# Side-chain swaps in a minibinder for a Nonomuraea sigma factor

The target is a sigma factor, or possibly one domain of it, from an unclassified Nonomuraea.

Target sequence: MPDATQVFADHRELLFSIVYNMLGSVADTEDVLQETWLSWSSASRERVDHPRAYLVRIAVNQALAQQSALRRRRETYVRTVTSFASPVEPA

Starting binder sequence: SLEEEIERAVRTVRNALREYDRARAAGASSEEIEDNLIILTTILEAFVRHFRADGLEDEFLRRLEENDVDKDDIFDEFFN

Folding the sequences together gives this model.
Amino acid sequence: MPDATQVFADHRELLFSIVYNMLGSVADTEDVLQETWLSWSSASRERVDHPRAYLVRIAVNQALAQQSALRRRRETYVRTVTSFASPVEPA
Amino acid sequence: SLEEEIERAVRTVRNALREYDRARAAGASSEEIEDNLIILTTILEAFVRHFRADGLEDEFLRRLEENDVDKDDIFDEFFN
Repeated sequence: MPDATQVFADHRELLFSIVYNMLGSVADTEDVLQETWLSWSSASRERVDHPRAYLVRIAVNQALAQQSALRRRRETYVRTVTSFASPVEPA
Repeated sequence: SLEEEIERAVRTVRNALREYDRARAAGASSEEIEDNLIILTTILEAFVRHFRADGLEDEFLRRLEENDVDKDDIFDEFFN
């Protein structure tokens, strides 16, 4: 019976590579991997047919959520700051 | 930015495809090759769903095609 820690450890390098490609930041990548571990360690492994794919799905979804949250925070900040400056240029 | 997100997503898919191709070329076990293919399709599915929610699915798929990634071919390999 594979240990949850060992399964995660076996795939950590893969997860890091994927998430780093998405985020471009070591710190953000480590945060996502920590969240992925927490989700994996609390999940019922008996119901996971493909642990590697499951881990990748968790990590990718967390990274996507982080990108969306950062984008929303930047939009709020820019809207506030640019109210003292020029209108937004069209793309 | 959304442009950067799309560019990074495309690169991530290409890197996963490269890993799949590398494992096959290196003679990795059938289980490792299948796992890499499952990872590739998992990433691709997650990105498609994500960009579809933002109305950017067609743009993401177009960018994939420009980078020699054929979504339908990848899924065909997974299911066949």

All structures and binding effects described here are inferred by computation, not observed in experiments.

## The surface around target M22 and L64

Variant 1 swaps R to E at position 11 and T to I at position 12 in binder helix 1, and F to L at position 47 in helix 2. R11 grazes target N21, T12 rests on M22, and F47 spans M22, V60 and L64. How does it compare with the start?

Prediction: It ranks worse. I12 adds target N21, but E11 has no stable partner and L47 keeps only L64. Leucine may be too small to bridge this hydrophobic patch, though the other swaps could contribute.

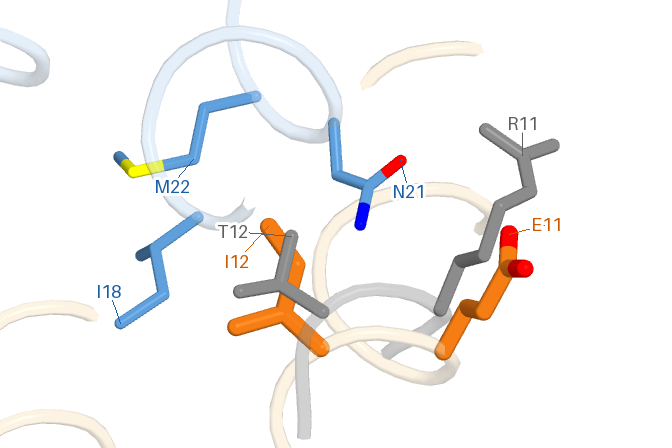
T to I at position 12 and R to E at position 11 near target I18, N21 and M22, with old side chains gray, new ones orange and target residues blue. In every panel, a dashed line is a polar contact in that particular model; the text goes by what most predictions agree on, which may be fewer bonds.

Variant 2 swaps H to Y at position 50 in helix 2, where the histidine lies against target L64. What does the larger ring do?

Prediction: The variant ranks better and becomes the best design so far. Y50 keeps target L64 and hydrogen-bonds to R71, while binder D35 gains a salt bridge to R52. Tyrosine probably suits a site with a hydrophobic surface beside a polar one.

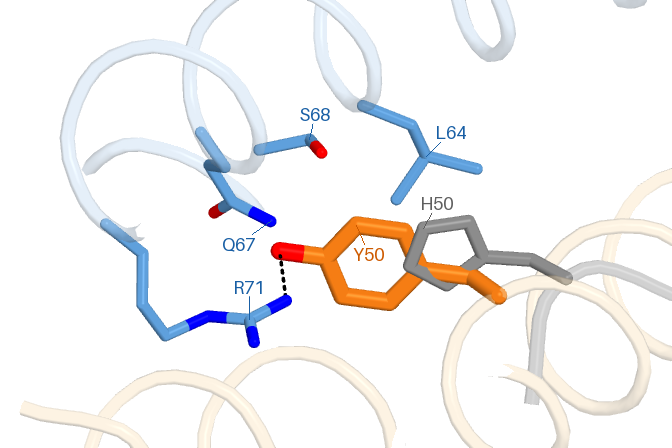
H to Y at position 50, beside target L64, Q67, S68 and R71.

## Along binder helix 2

Variant 3 swaps I to A at position 39 and A to E at position 53. Binder I39 sits against target R52, A53 and V56, whereas binder A53 has no lasting contact. How does the pair fare?

Prediction: It ranks worse than the best design so far. A39 only skims target V56, and E53 finds no partner. Lost hydrophobic packing at position 39 is the likely cost.

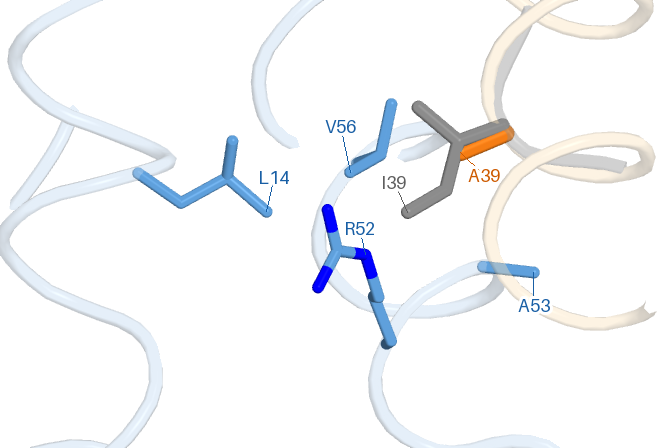
I to A at position 39, among target L14, R52, A53 and V56.

Variant 4 swaps E to Q at position 5, I to P at position 39 and A to E at position 53. In helix 1, E5 touches target Q67 and forms a salt bridge with R71; the other positions start as in variant 3. What follows?

Prediction: This combination ranks far worse. Q5 loses the salt bridge, P39 retains only target V56, and E53 brushes R71. Binder D35 also loses its bridge to R52. Proline lacks a backbone NH and may distort helix 2, compounding these losses.

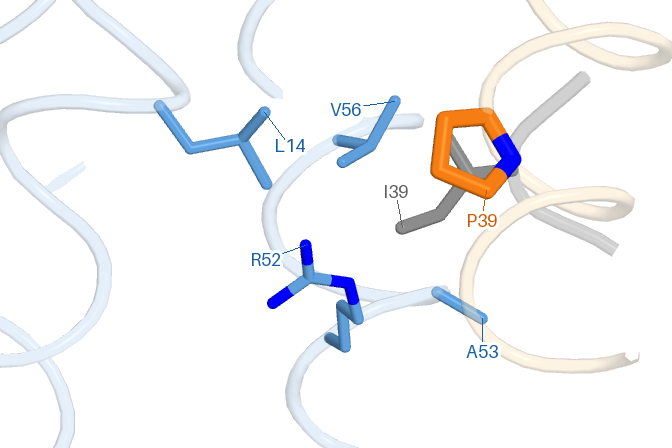
I to P at position 39, among target L14, R52, A53 and V56.

Variant 5 swaps N to K at position 36, which lightly touches target R52, and Y to N at position 50, which engages L64 and R71. Where does it land?

Prediction: It ranks far worse. K36 makes no consistent contact, and N50 keeps target L64 without bonding to R71. Asparagine may be too short, and lysine may be unwelcome near the positive R52.

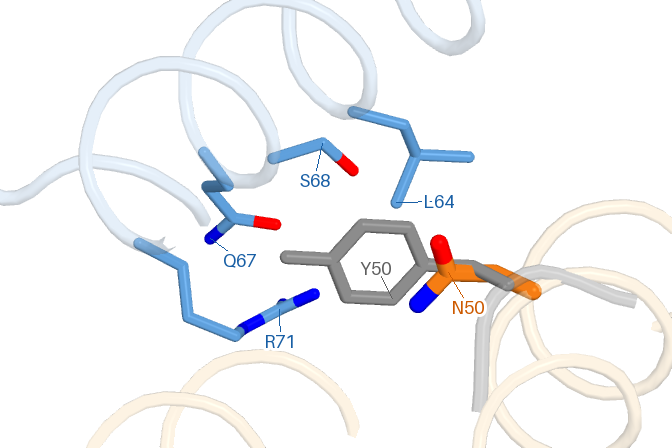
Y to N at position 50, beside target L64, Q67, S68 and R71.

Variant 6 swaps I to F at position 43, which nestles against target I18 and V56. How does an aromatic side chain do here?

Prediction: Phenylalanine ranks worse. It keeps both neighbors and adds target V60, so the contacts do not explain the drop. The rigid ring may fit awkwardly.

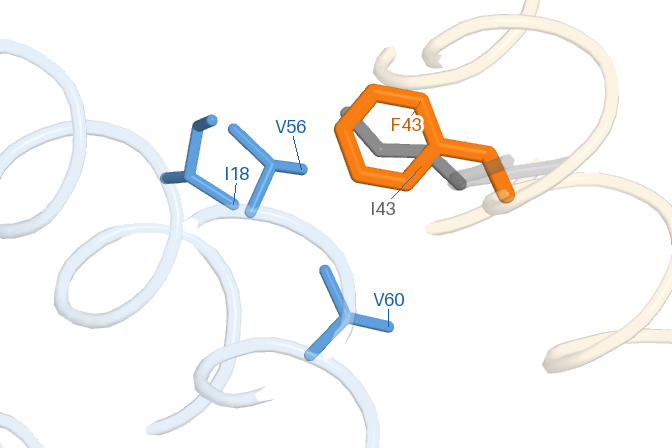
I to F at position 43, facing target I18, V56 and V60.

Variant 7 swaps Y to R at position 50, replacing the residue that covers target L64 and bonds to R71. What is the effect?

Prediction: The design ranks worse. R50 still lies on target L64, but its positive charge sits close to R71, probably trading a hydrogen bond for repulsion.

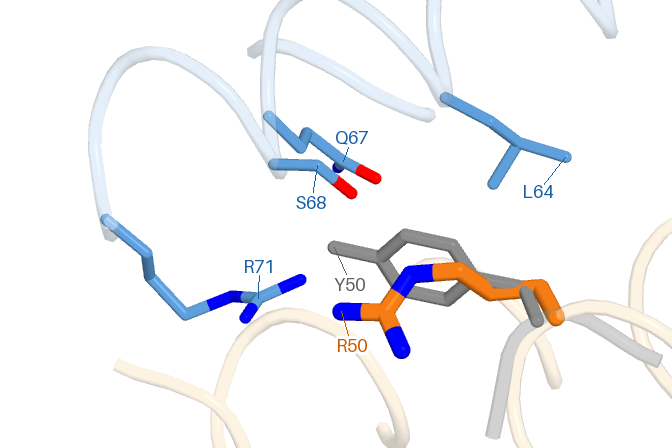
Y to R at position 50, beside target L64, Q67, S68 and R71.

Variant 8 swaps I to L at position 38 and T to V at position 41. I38 meets the target's loop residue H50 and its A53, while T41 has no regular partner. Does the ranking move?

Prediction: It ranks better, and both swaps carry forward. L38 has the same neighbors and V41 stays off the target, so no new contact accounts for the gain. Leucine's shape or its preference for helices may help, but the swaps are not tested separately.

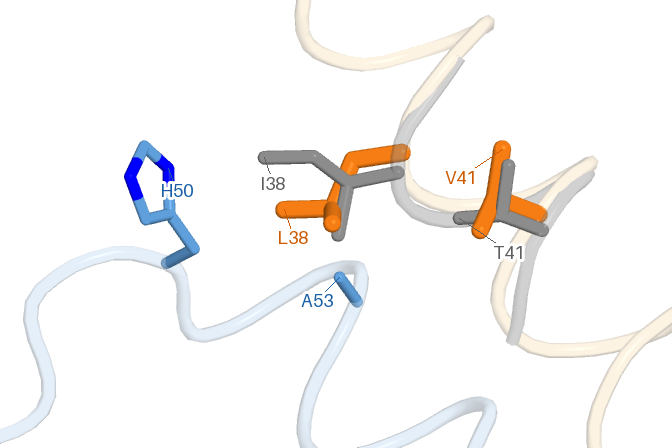
I to L at position 38 and T to V at position 41, near target H50 and A53.

## Helix 1 and the contact face of helix 2

Variant 9 swaps S to N at position 1, at the binder's tip, and R to V at position 8 in helix 1. S1 grazes target R74, and R8 leans on M22. What changes?

Prediction: The ranking is about the same, and neither swap is kept. N1 has no steady partner, V8 still meets target M22, and binder I43 loses I18. Arginine's charge seems dispensable at position 8.

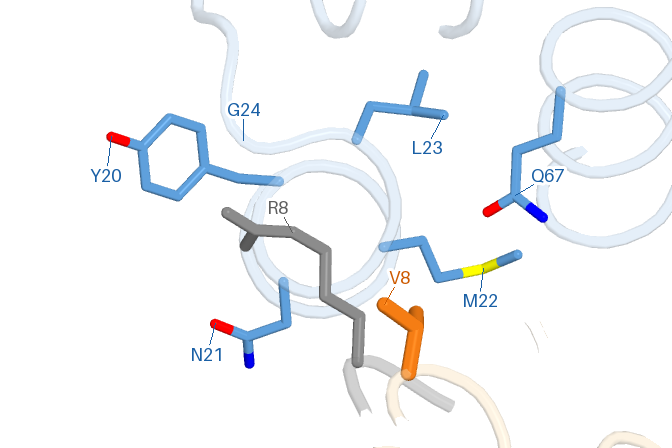
R to V at position 8, near target Y20 through G24 and Q67.

Variant 10 swaps E to K at position 5, N to Q at position 36 and F to N at position 47. E5 engages target Q67 and R71, N36 brushes R52, and F47 covers M22 and L64. How does the trio perform?

Prediction: It ranks far worse. The complex cannot be modelled reliably, so its contacts are unknown. Reversing the charge beside target R71 and making position 47 polar are both plausible causes.

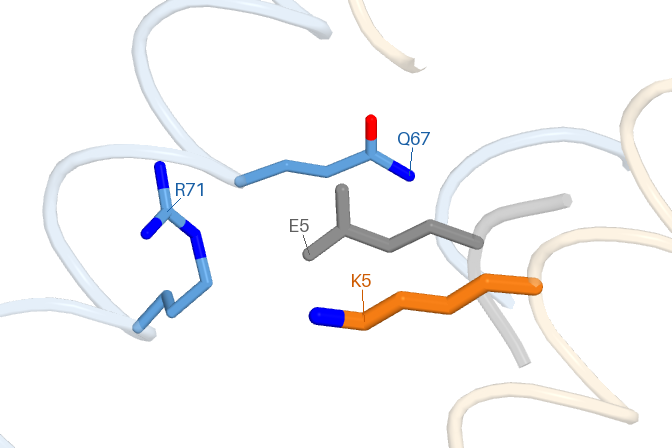
E to K at position 5, with target Q67 and R71.

Variant 11 swaps N to D at position 15 in helix 1, plus D to E at position 35 and L to K at position 38. N15 skims target N21, D35 forms a salt bridge with R52, and L38 contacts target H50 and A53. What results?

Prediction: Together they rank worse. D15 hydrogen-bonds to target N21, E35 leaves R52 for a hydrogen bond to target H50, and K38 keeps leucine's neighbors. Lysine may be a poor match for a hydrophobic spot near R52.

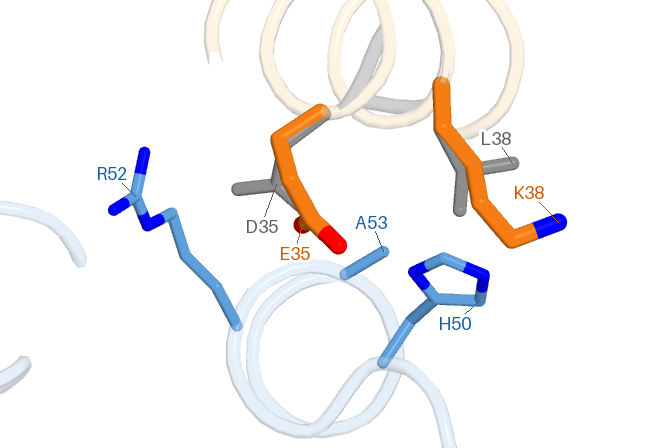
L to K at position 38 and D to E at position 35 near target H50, R52 and A53, with the old binder overlaid on the new pose.

Variant 12 swaps Y to D at position 50, where tyrosine contacts target L64 and R71. How does a negative charge compare?

Prediction: Aspartate ranks worse. It touches target L64, hydrogen-bonds to S68 and forms a salt bridge with R71, while binder E5 gains a bridge to R74. These contacts alone would not suggest a drop; exposed charge pairs may be worth less than a ring covering L64.

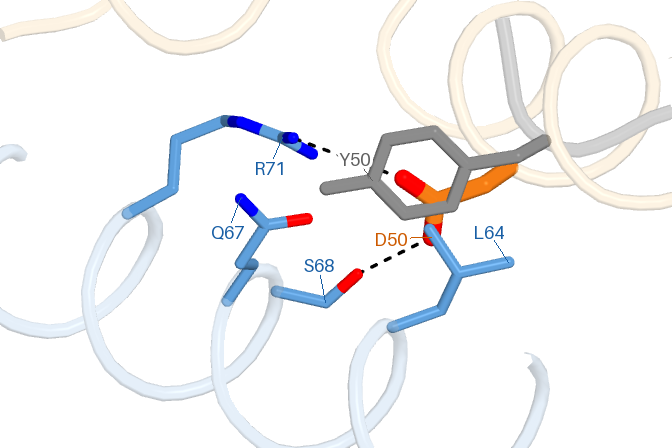
Y to D at position 50, beside target L64, Q67, S68 and R71.

Variant 13 swaps E to D at position 5, R to A at position 8 and L to E at position 38. The old residues touch target Q67 and R71, M22, and H50 and A53, respectively. What happens?

Prediction: The result ranks far worse. D5 and A8 keep their partners, and E38 trades target H50 for a salt bridge with R52. Despite gains elsewhere, binder I39 and I43 both lose target V56, suggesting that helix 2 shifts out of its hydrophobic seat.

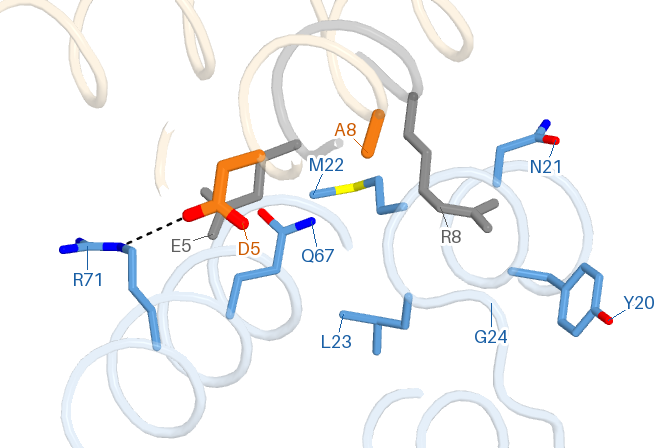
R to A at position 8 and E to D at position 5, near target Y20 through G24, Q67 and R71.

Variant 14 swaps F to E at position 47, which lies across target M22 and L64. How does glutamate fare?

Prediction: It ranks worse. E47 hardly reaches either residue, and binder I43 loses target I18. This patch appears to prefer a large nonpolar side chain.

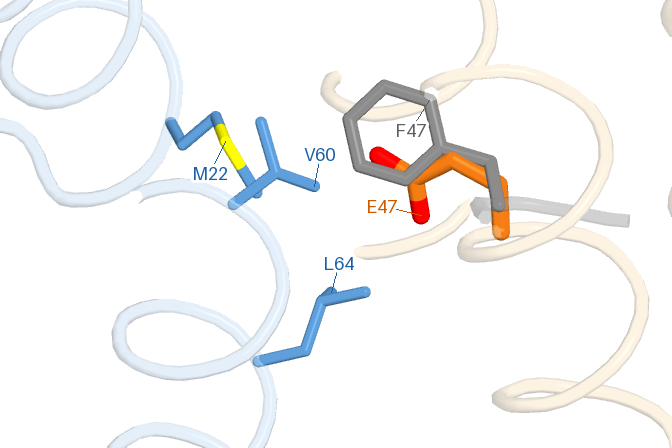
F to E at position 47, facing target M22, V60 and L64.

## The target helix from R52 to R71

Variant 15 swaps D to E at position 35, T to I at position 42 and F to Y at position 79. D35 pairs with target R52, T42 rests on R57, and F79, in helix 4, has no lasting target contact. Where does this rank?

Prediction: It ranks better and is now the best design so far. E35 touches target R52 without the salt bridge, I42 adds A53, and Y79 stays uninvolved. Binder Y50 gains a hydrogen bond to Q67. Extra hydrophobic packing at position 42 may help, although no variant isolates it.

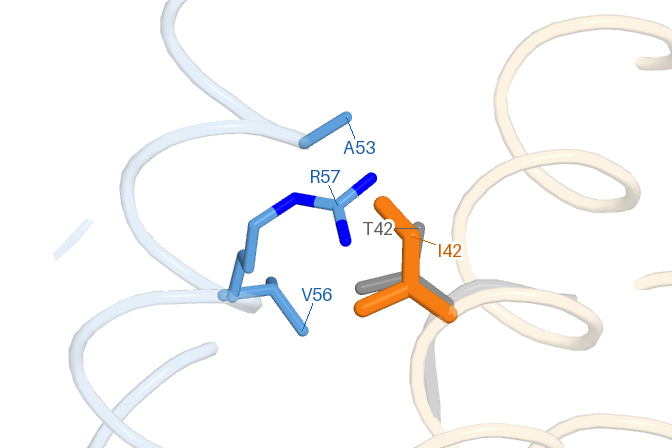
T to I at position 42, against target A53, V56 and R57.

Variant 16 swaps R to Q at position 49 in helix 2, which just brushes target N61. Does removing the charge matter?

Prediction: The variant ranks about level, and R49 stays. Q49 makes no stable contact, suggesting that this position contributes little.

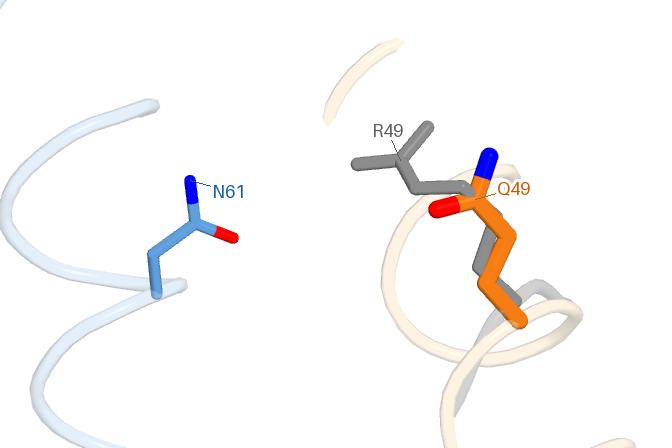
R to Q at position 49, near target N61.

Variant 17 swaps E to M at position 5, which engages target Q67 and R71, and L to I at position 38, which contacts target H50 and A53. What is the outcome?

Prediction: The pair ranks far worse. M5 only grazes its neighbors and binder L2 loses target R71, while I38 keeps leucine's contacts. Losing the salt bridge probably loosens helix 1, though undoing a swap from variant 8 may also cost something.

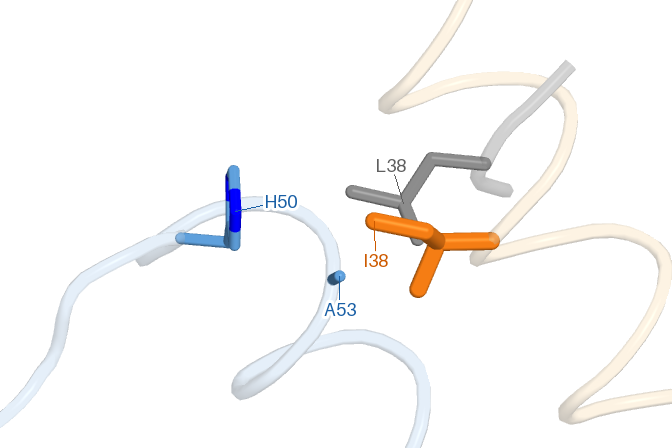
L to I at position 38, beside target H50 and A53.

Variant 18 swaps L to F at position 2 in helix 1 and A to Y at position 46 in helix 2. L2 rests on target R71, and A46 lightly touches V60, N61 and L64. What does the added bulk do?

Prediction: It ranks worse. F2 keeps target R71, and Y46 presses against R57, V60, N61 and L64. The contacts offer no clear reason, but tyrosine may crowd the helices apart.

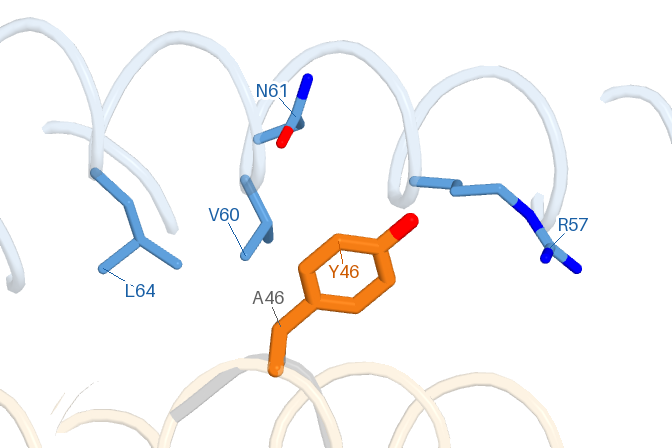
A to Y at position 46, among target R57, V60, N61 and L64.

Variant 19 swaps L to A at position 38, I to L at position 42 and Y to F at position 50. L38 touches target H50 and A53, I42 meets A53 and R57, and Y50 covers L64 while bonding to Q67 and R71. How does it compare?

Prediction: This set ranks far worse. L42 adds target V56, but A38 loses contact, and F50 touches L64 and Q67 without hydrogen bonds. The missing bulk and missing hydroxyl probably both matter.

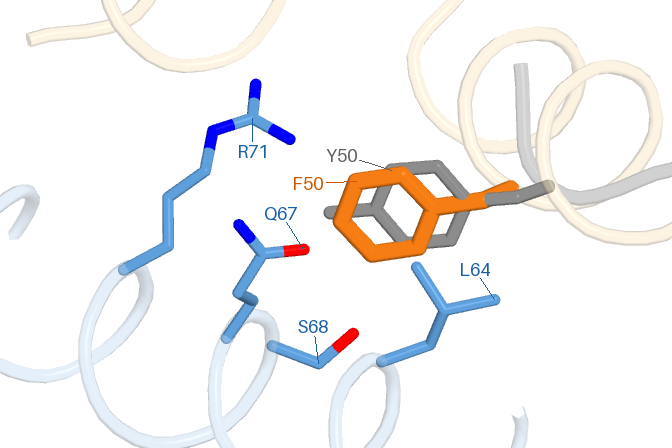
Y to F at position 50, beside target L64, Q67, S68 and R71.

## The complete interface

The best design overall is variant 15, which ranks far better than the start and has a confidently predicted interface. It carries D to E at position 35, I to L at position 38, T to V at position 41, T to I at position 42, H to Y at position 50 and F to Y at position 79.

Final binder sequence: SLEEEIERAVRTVRNALREYDRARAAGASSEEIEENLLILVIILEAFVRYFRADGLEDEFLRRLEENDVDKDDIFDEFYN

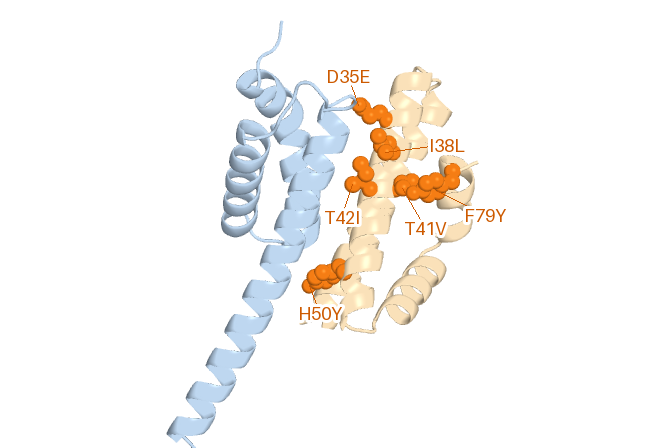
The final complex, with the target pale blue, the binder pale orange and side chains that differ from the start as orange spheres.

The predictions favor a hydrophobic stripe along binder helix 2. L38, I39, I42 and I43 supply medium-sized aliphatic side chains for the surface around target I18, A53 and V56, and F47 lays a large ring across M22 and L64. In helix 1, binder R8 and T12 also cover target M22.

Around target R71, the predictions favor acidic and hydrogen-bonding partners. Binder E5 and D54 form salt bridges with it and L2 rests against it. Tyrosine is the best residue tried at position 50, covering target L64 while bonding to Q67 and R71.

They disfavor shrinking or charging the hydrophobic stripe, proline within helix 2, losing the acid at position 5 and positive charge beside target R71. Aromatic bulk also fares poorly at position 43, and possibly at position 46. Several of these lessons rest on combined swaps, but single swaps at positions 43 and 50 show that extra contacts need not improve predicted binding.